Student: The target is a uracil-DNA glycosylase family protein from Eubacteriales: MKLHFFLPYLMDEIQLIAPKMIVTLGNVPLKAVSGDNSMNIGDVHGKPYTLTDGRILFPLYHPAAIIYNRALTQVYQEDLVTLKDFFGTL

The starting binder is a nanobody of 119 residues: QVQLVESGGGLVQAGGSLRLSCAASGSIFRIFRMGWYRQAPGKQRELVAAITSEGRTNYADSVKGRFTISRDNAKNTVYLQMNSLKPGDTAVYYCNLYILEGRRLYSYWGQGTQVTVSS

A model of the two together, with the target as the first chain:
């Protein structure tokens, strides 16, 4: 599955270039990293947030959700463009 | 809400200079970052230059040494001085602003200003 190979590479590349940024995939790590159970991936995907420790949180849908809901393919692609644009300003 | 007004675009001969300005107005809380992007027909939008609230700058390799980003904090205005312009710099230039409100960084974009560099 292309998304499986792409996702680990993307996470490694982001961590290597911008260690002050965390990209979360899906609701579970989103809530854990933010410390905020009221956050829901449907509301916050593709939007950068600051964390109390000064790091930036960028939530994405989990790639598995795209496999089961192809309508999210374009949403995920658009979110990756937003991530690229935002990362370029760090 | 926040509005961005770009100015300074136009037609210029290769080797010439232009200065772009982008004034932010409205409910400006905390500016996190300001910058310039450009998009030529059939190409993806690319970062040109960015400046943080602390003054740190970041430039695309293709414009280093030719372009300079600066800002006037009192006017919430960012500038892009473009020197030694080349036909390859022809694009629509967009101002971008990130504002921190609560924990969220909100992104605002201008309408864009055309820069055309003739040979």

How does it sit on the target?

Tutor: Every structure and binding effect here is computed, not measured. Numbering runs sequentially along each chain, without an antibody scheme.

In CDR3, R103 and L105 pair their backbones with target T50 and P48. R103 also forms a salt bridge with target D36, and R104 lies against target K47 and Y49. Binder F32, Y98 and L105 gather around target F86. Framework Y37 and R45 hold target D85, while binder R33, L47, A50 and N58 line target G88 and T89.

Student: In the first round, how do R103W and R104W alter the interaction?

Tutor: The predicted interaction is greatly diminished. The arginines touch target D36, K47, Y49 and T50, but the variant cannot be placed reliably, so no new contacts explain the loss. The starting design stays.

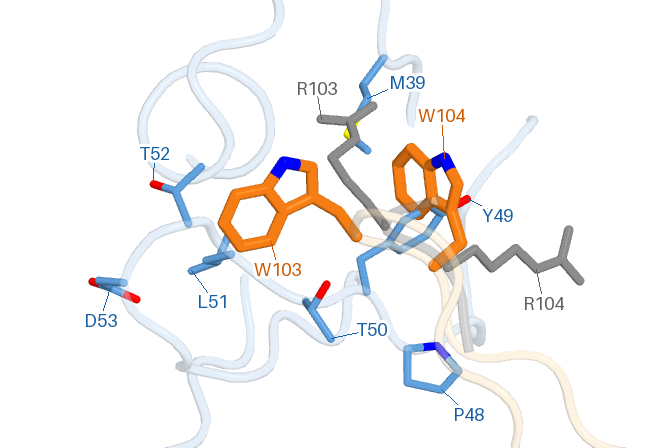
R103W and R104W overlaid on the earlier pose near target Y49 and T50, with old side chains gray, new ones orange and target residues blue. Here and below, any dashes link polar atoms that lie close in one sampled model; a bond that most other predictions lack is treated as absent in the text.

Student: Are R33S, L100Q and R104W a help, a hindrance, or neither?

Tutor: A large predicted help. Binder position 104 loses its positive charge beside target K47, and the tryptophan spreads across target M39, V44, K47, P48 and Y49. A broad, uncharged ring plausibly suits that largely nonpolar patch, though the three edits share the credit. Binder F32 also gains target L90. S33 and Q100 only graze the target, and R103 loses its salt bridge. This becomes the best design so far, and the base for further edits.

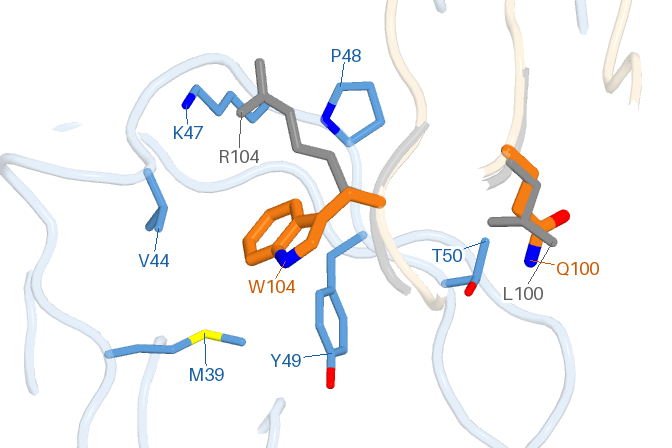
R104W and L100Q with target M39, V44, K47, P48, Y49 and T50.

Student: Are R56Y, Y98F and R103K expected to enhance or reduce affinity?

Tutor: They are expected to reduce it sharply. K103 loses arginine's hydrogen bond to the backbone of target T50, which may matter. F98 keeps the same packing, and Y56 removes a like charge near target K20 but finds no lasting contact.

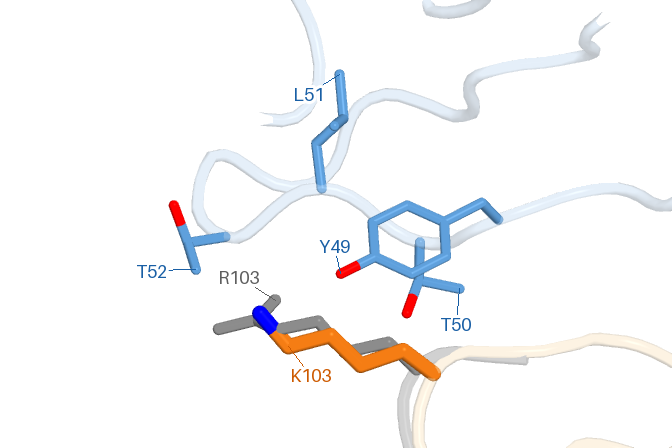
R103K beside target Y49, T50, L51 and T52.

Student: Do N96F and Y98L make the binder stick better?

Tutor: No, predicted binding is much worse. F96 gains packing against target T89, but L98 gives up target P48. Binder F32 and A50 also lose target F86 and T89, respectively, suggesting a disturbed fit.

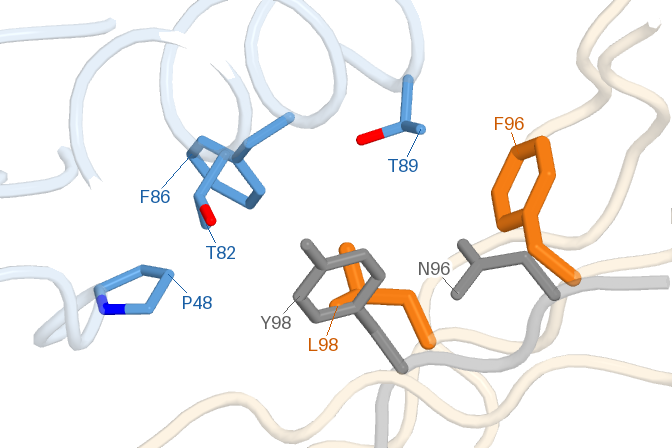
Y98L and N96F with target P48, T82, F86 and T89.

Student: Do S33D, Y98F and G102R make this a weaker binder?

Tutor: Yes, far weaker in the prediction. Before, Y98 rests on target P48 and F86, while S33 and G102 only brush the surface. Afterward no dependable arrangement emerges, leaving the cause open.

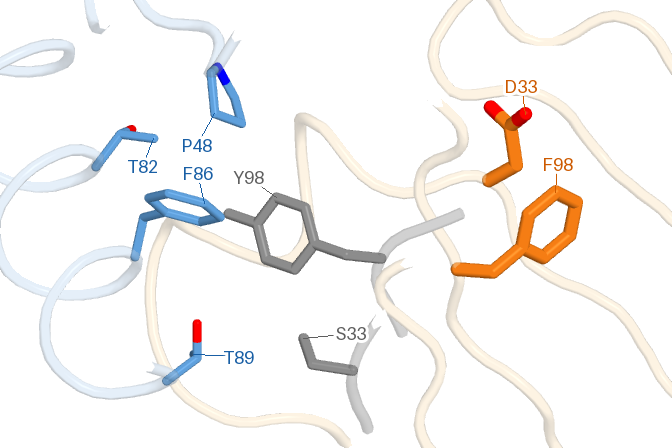
Y98F and S33D with target P48, F86 and T89.

Student: Do S33A, R103F and L105Y strengthen binding?

Tutor: No, modelled binding gets much weaker. Both binder residues that pair with the backbone of target P48 and T50 become aromatic. Crowding is possible, but the variant's placement is too uncertain to tell.

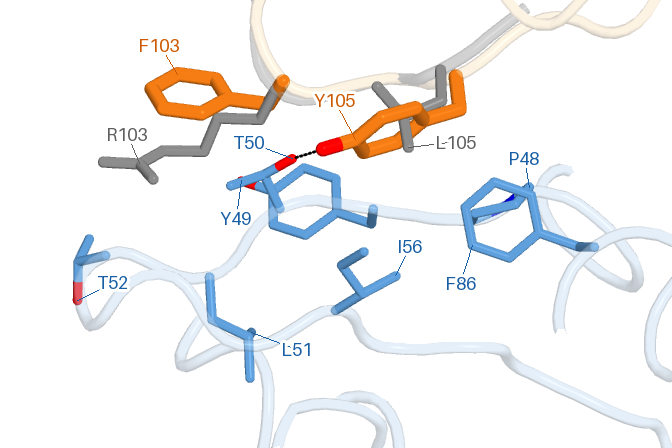
R103F and L105Y near target P48, T50 and F86.

Student: What do N58R and W104R do to the interaction?

Tutor: The computed interaction is greatly diminished. R104 loses target M39, V44 and P48 and again puts a positive charge beside K47, which supports the case for tryptophan even though binder R103 regains its salt bridge. N58R may contribute too, moving its hydrogen bond from the backbone of target G88 to F87.

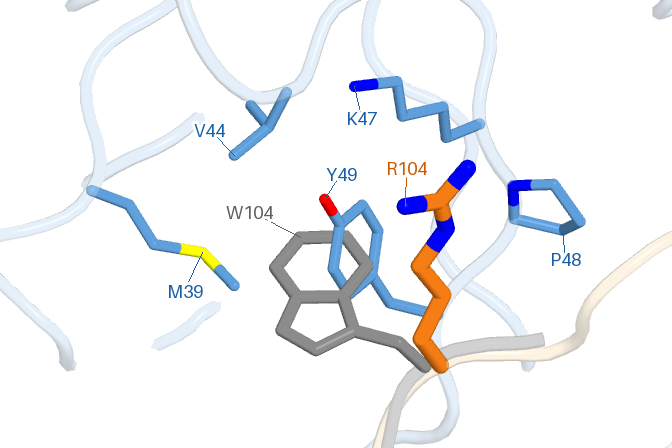
W104R against target M39, V44, K47, P48 and Y49.

Student: What is your verdict on N58A and N96Q?

Tutor: A predicted hindrance. Alanine cannot make N58's side-chain hydrogen bond to the backbone of target G88, a likely cost. Q96 also loses a faint touch on target T89.

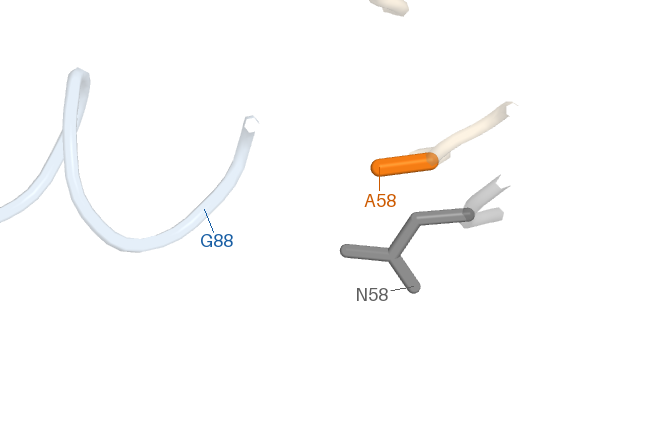
N58A beside target G88.

Student: Should A50Y, R56Q and R103N raise or lower affinity?

Tutor: They are expected to lower it. Y50 still meets target T89, Q56 removes the charge near target K20, and N103 keeps the backbone pairing while hydrogen bonding to target Y49 and T50. Binder Y37 loses its packing on target D85, but the contacts offer no clear explanation.

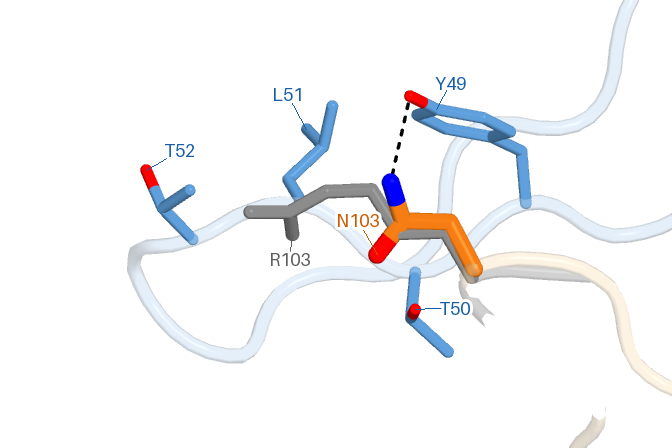
R103N with target Y49, T50, L51 and T52.

Student: Does the binder hold on better with Q100Y and R103W?

Tutor: No, predicted binding is far worse. Large rings replace a light contact and a hydrogen-bonding partner of target T50, and no reliable pose results. The earlier round with R103W also ends this way, which casts suspicion on that edit without isolating it.

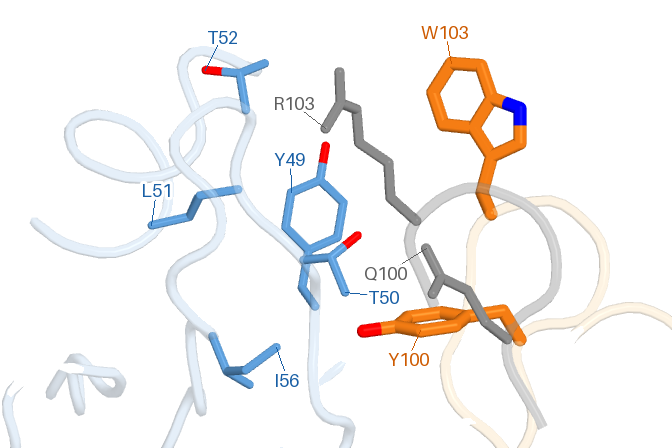
R103W and Q100Y overlaid on the earlier pose near target Y49, T50 and I56.

Student: Is binding weaker with S33G, R103M and L105F?

Tutor: Yes, it is predicted to be much weaker. R103 and L105 normally fit along target P48, Y49 and T50. Their replacements cannot be located with confidence, so the reason is unresolved.

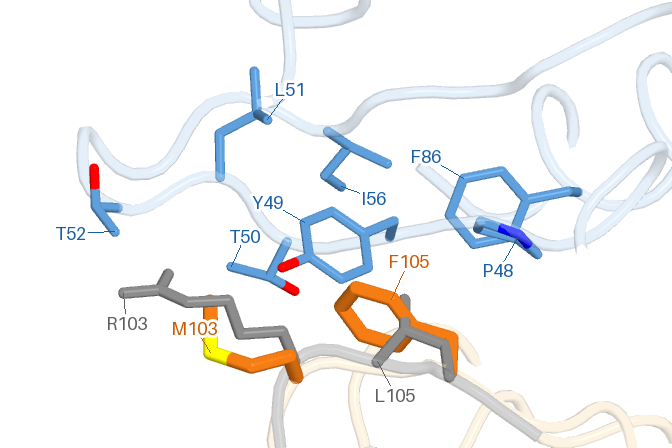
L105F and R103M near target P48, T50 and F86.

Student: Is binding strengthened by S33T, G102W and W104M?

Tutor: No, computed binding gets far weaker. M104 keeps target K47 and Y49 but loses M39, V44 and P48, suggesting that being uncharged is not enough there. T33 packs against target T89, W102 finds no stable partner, and binder F32 loses target L90.

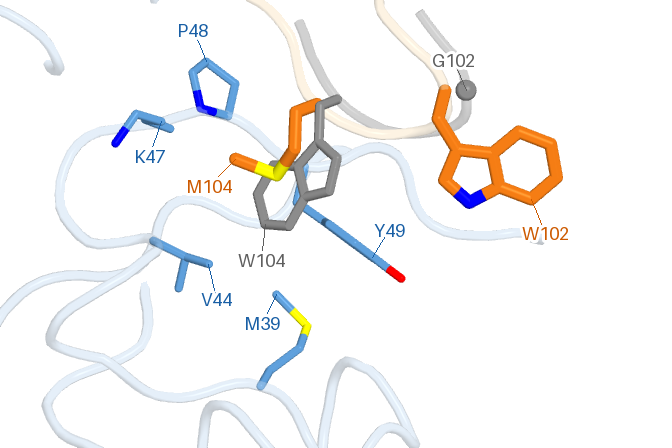
W104M and G102W with target M39, V44, K47, P48 and Y49.

Student: How do Y98I and W104H change the interaction?

Tutor: It is greatly diminished in the prediction. Both large aromatics touching target P48 become smaller. Lost packing is a reasonable guess, but there is no trustworthy pose to confirm it.

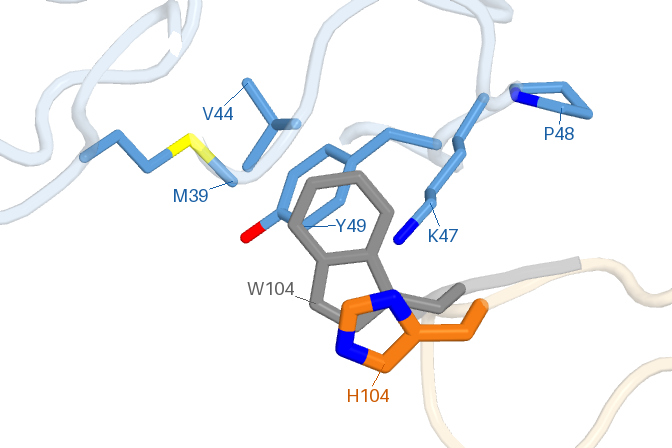
W104H near target M39, V44, P48 and Y49.

Student: Do Y98E and W104R help or hinder?

Tutor: They are a large predicted hindrance. Charges replace the rings covering target F86, P48 and the M39 patch. Burying charge is generally costly, though this variant's own contacts are uncertain.

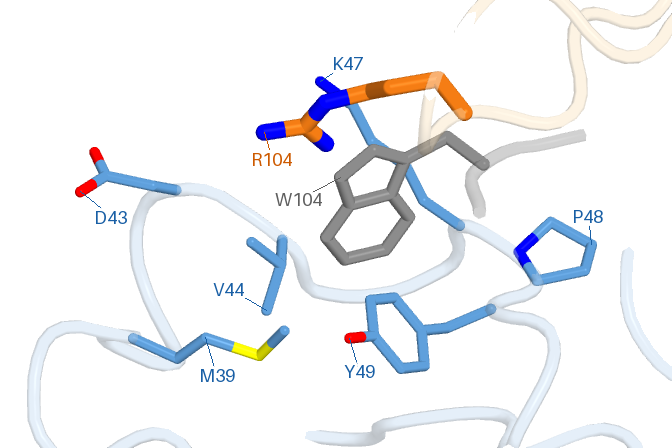
W104R overlaid on the earlier pose near target M39, D43, V44 and K47.

Student: Are A50K, T52I and R56L likely to enhance or reduce affinity?

Tutor: They are expected to reduce it. K50 keeps alanine's contact with target T89, I52 packs more fully there, and L56 removes the like charge near target K20. These contacts do not explain the decline.

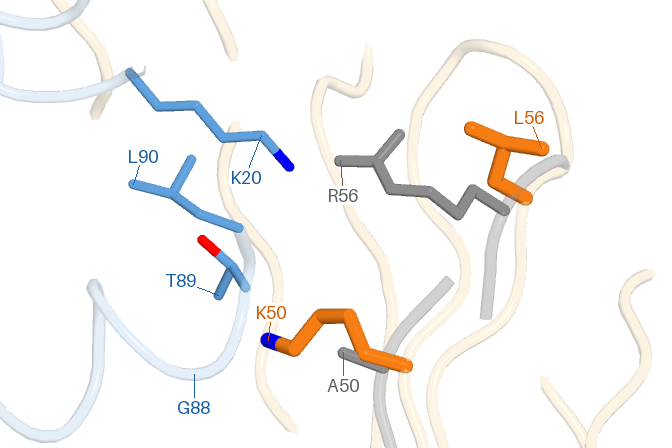
A50K and R56L with target K20, G88, T89 and L90.

Student: Do Q100L, R103P and W104K make it stick better?

Tutor: No, predicted binding is far worse. Proline lacks a backbone NH, which could disrupt the pairing with target T50, and lysine trades tryptophan's broad packing for a positive charge near target K47. Neither explanation can be checked, because the variant has no dependable placement.

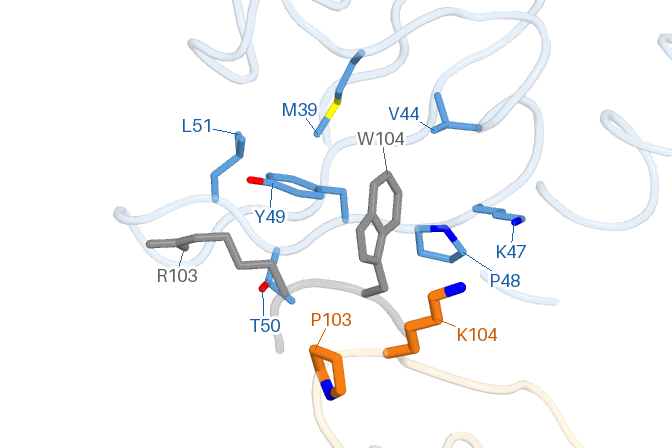
R103P and W104K overlaid on the earlier pose near target M39, V44, K47, P48, Y49 and T50.

Student: Do F29G and R30S weaken the binder?

Tutor: No, they are predicted to make it a stronger one. Neither CDR1 position has a lasting target contact before or after, so the effect may be indirect, perhaps through loop shape. Both edits are carried into the best design so far.

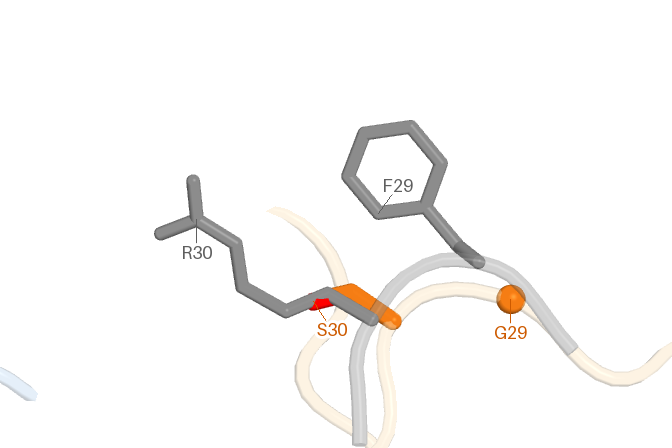
F29G and R30S, with no target residue close enough to draw.

Student: Do F32H, S33G and L105I make binding stronger?

Tutor: No, modelled binding is weaker. H32 and I105 both keep target F86 but lose packing on target L90 and T50, respectively, and G33 no longer grazes target T89. Binder Y98 gains target T89 while W109 loses target D85. Thinner packing overall may be responsible.

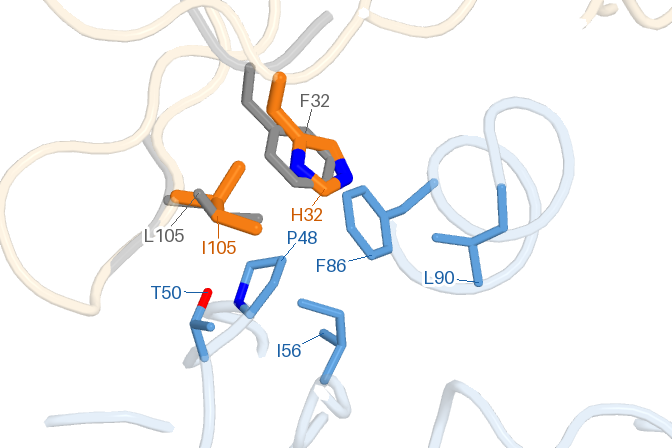
L105I and F32H with target P48, T50, I56, F86 and L90.

Student: How do R56M, G102S and L105Y affect the interaction?

Tutor: The predicted interaction is greatly diminished. M56 loses a hydrogen bond to the backbone of target L90, and S102 loses a light touch on target T50. Y105 trades packing on target T50 for a hydrogen bond and reaches target I56. Meanwhile binder Y37 and R45 lose their hydrogen bond and salt bridge to target D85, so the binder may have shifted.

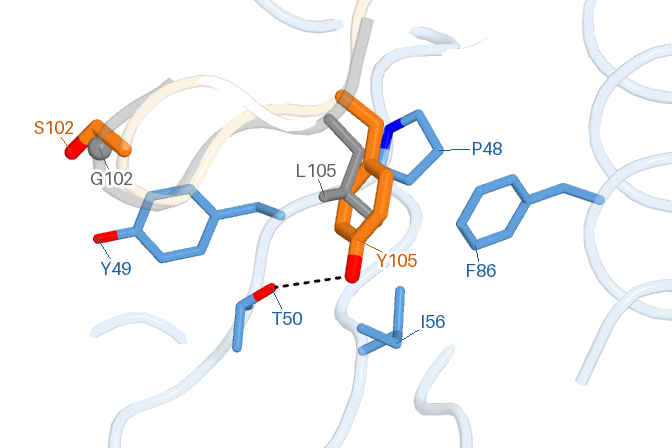
L105Y and G102S with target P48, T50, I56 and F86.

Student: Which design comes out best overall?

Tutor: The one carrying F29G, R30S, R33S, L100Q and R104W. It is predicted to bind far better than the start, with moderate confidence in its interface: QVQLVESGGGLVQAGGSLRLSCAASGSIGSIFSMGWYRQAPGKQRELVAAITSEGRTNYADSVKGRFTISRDNAKNTVYLQMNSLKPGDTAVYYCNLYIQEGRWLYSYWGQGTQVTVSS

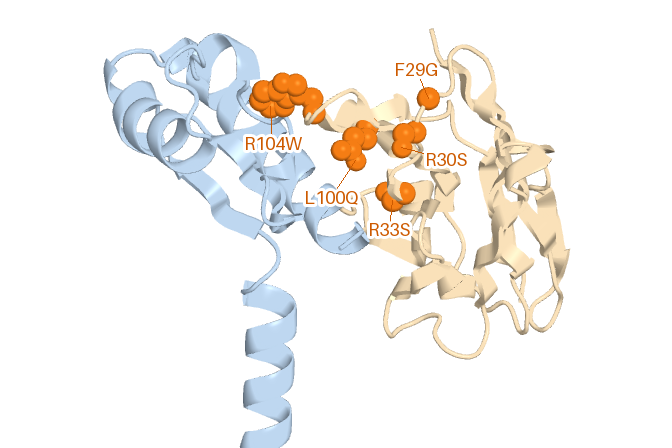
The final complex, with the target pale blue, the binder pale orange and side chains that differ from the start as orange spheres.

Student: What does this target want from a binder?

Tutor: The predictions favor a broad, uncharged aromatic at binder position 104, covering target M39, V44, K47, P48 and Y49. On either side, they favor R103 and L105 pairing with the target backbone. Around target F86 they favor the nonpolar surfaces of binder F32, Y98 and L105. Binder Y37 and R45 supply polar anchors at target D85, while binder N58 and R56 hydrogen bond to the backbone of target G88 and L90, and a small A50 sits on target T89.

They disfavor smaller or positive side chains at binder 104, aromatics at 103 or 105, and replacing Y98. Because the edits always come in groups, each single-position preference remains an inference.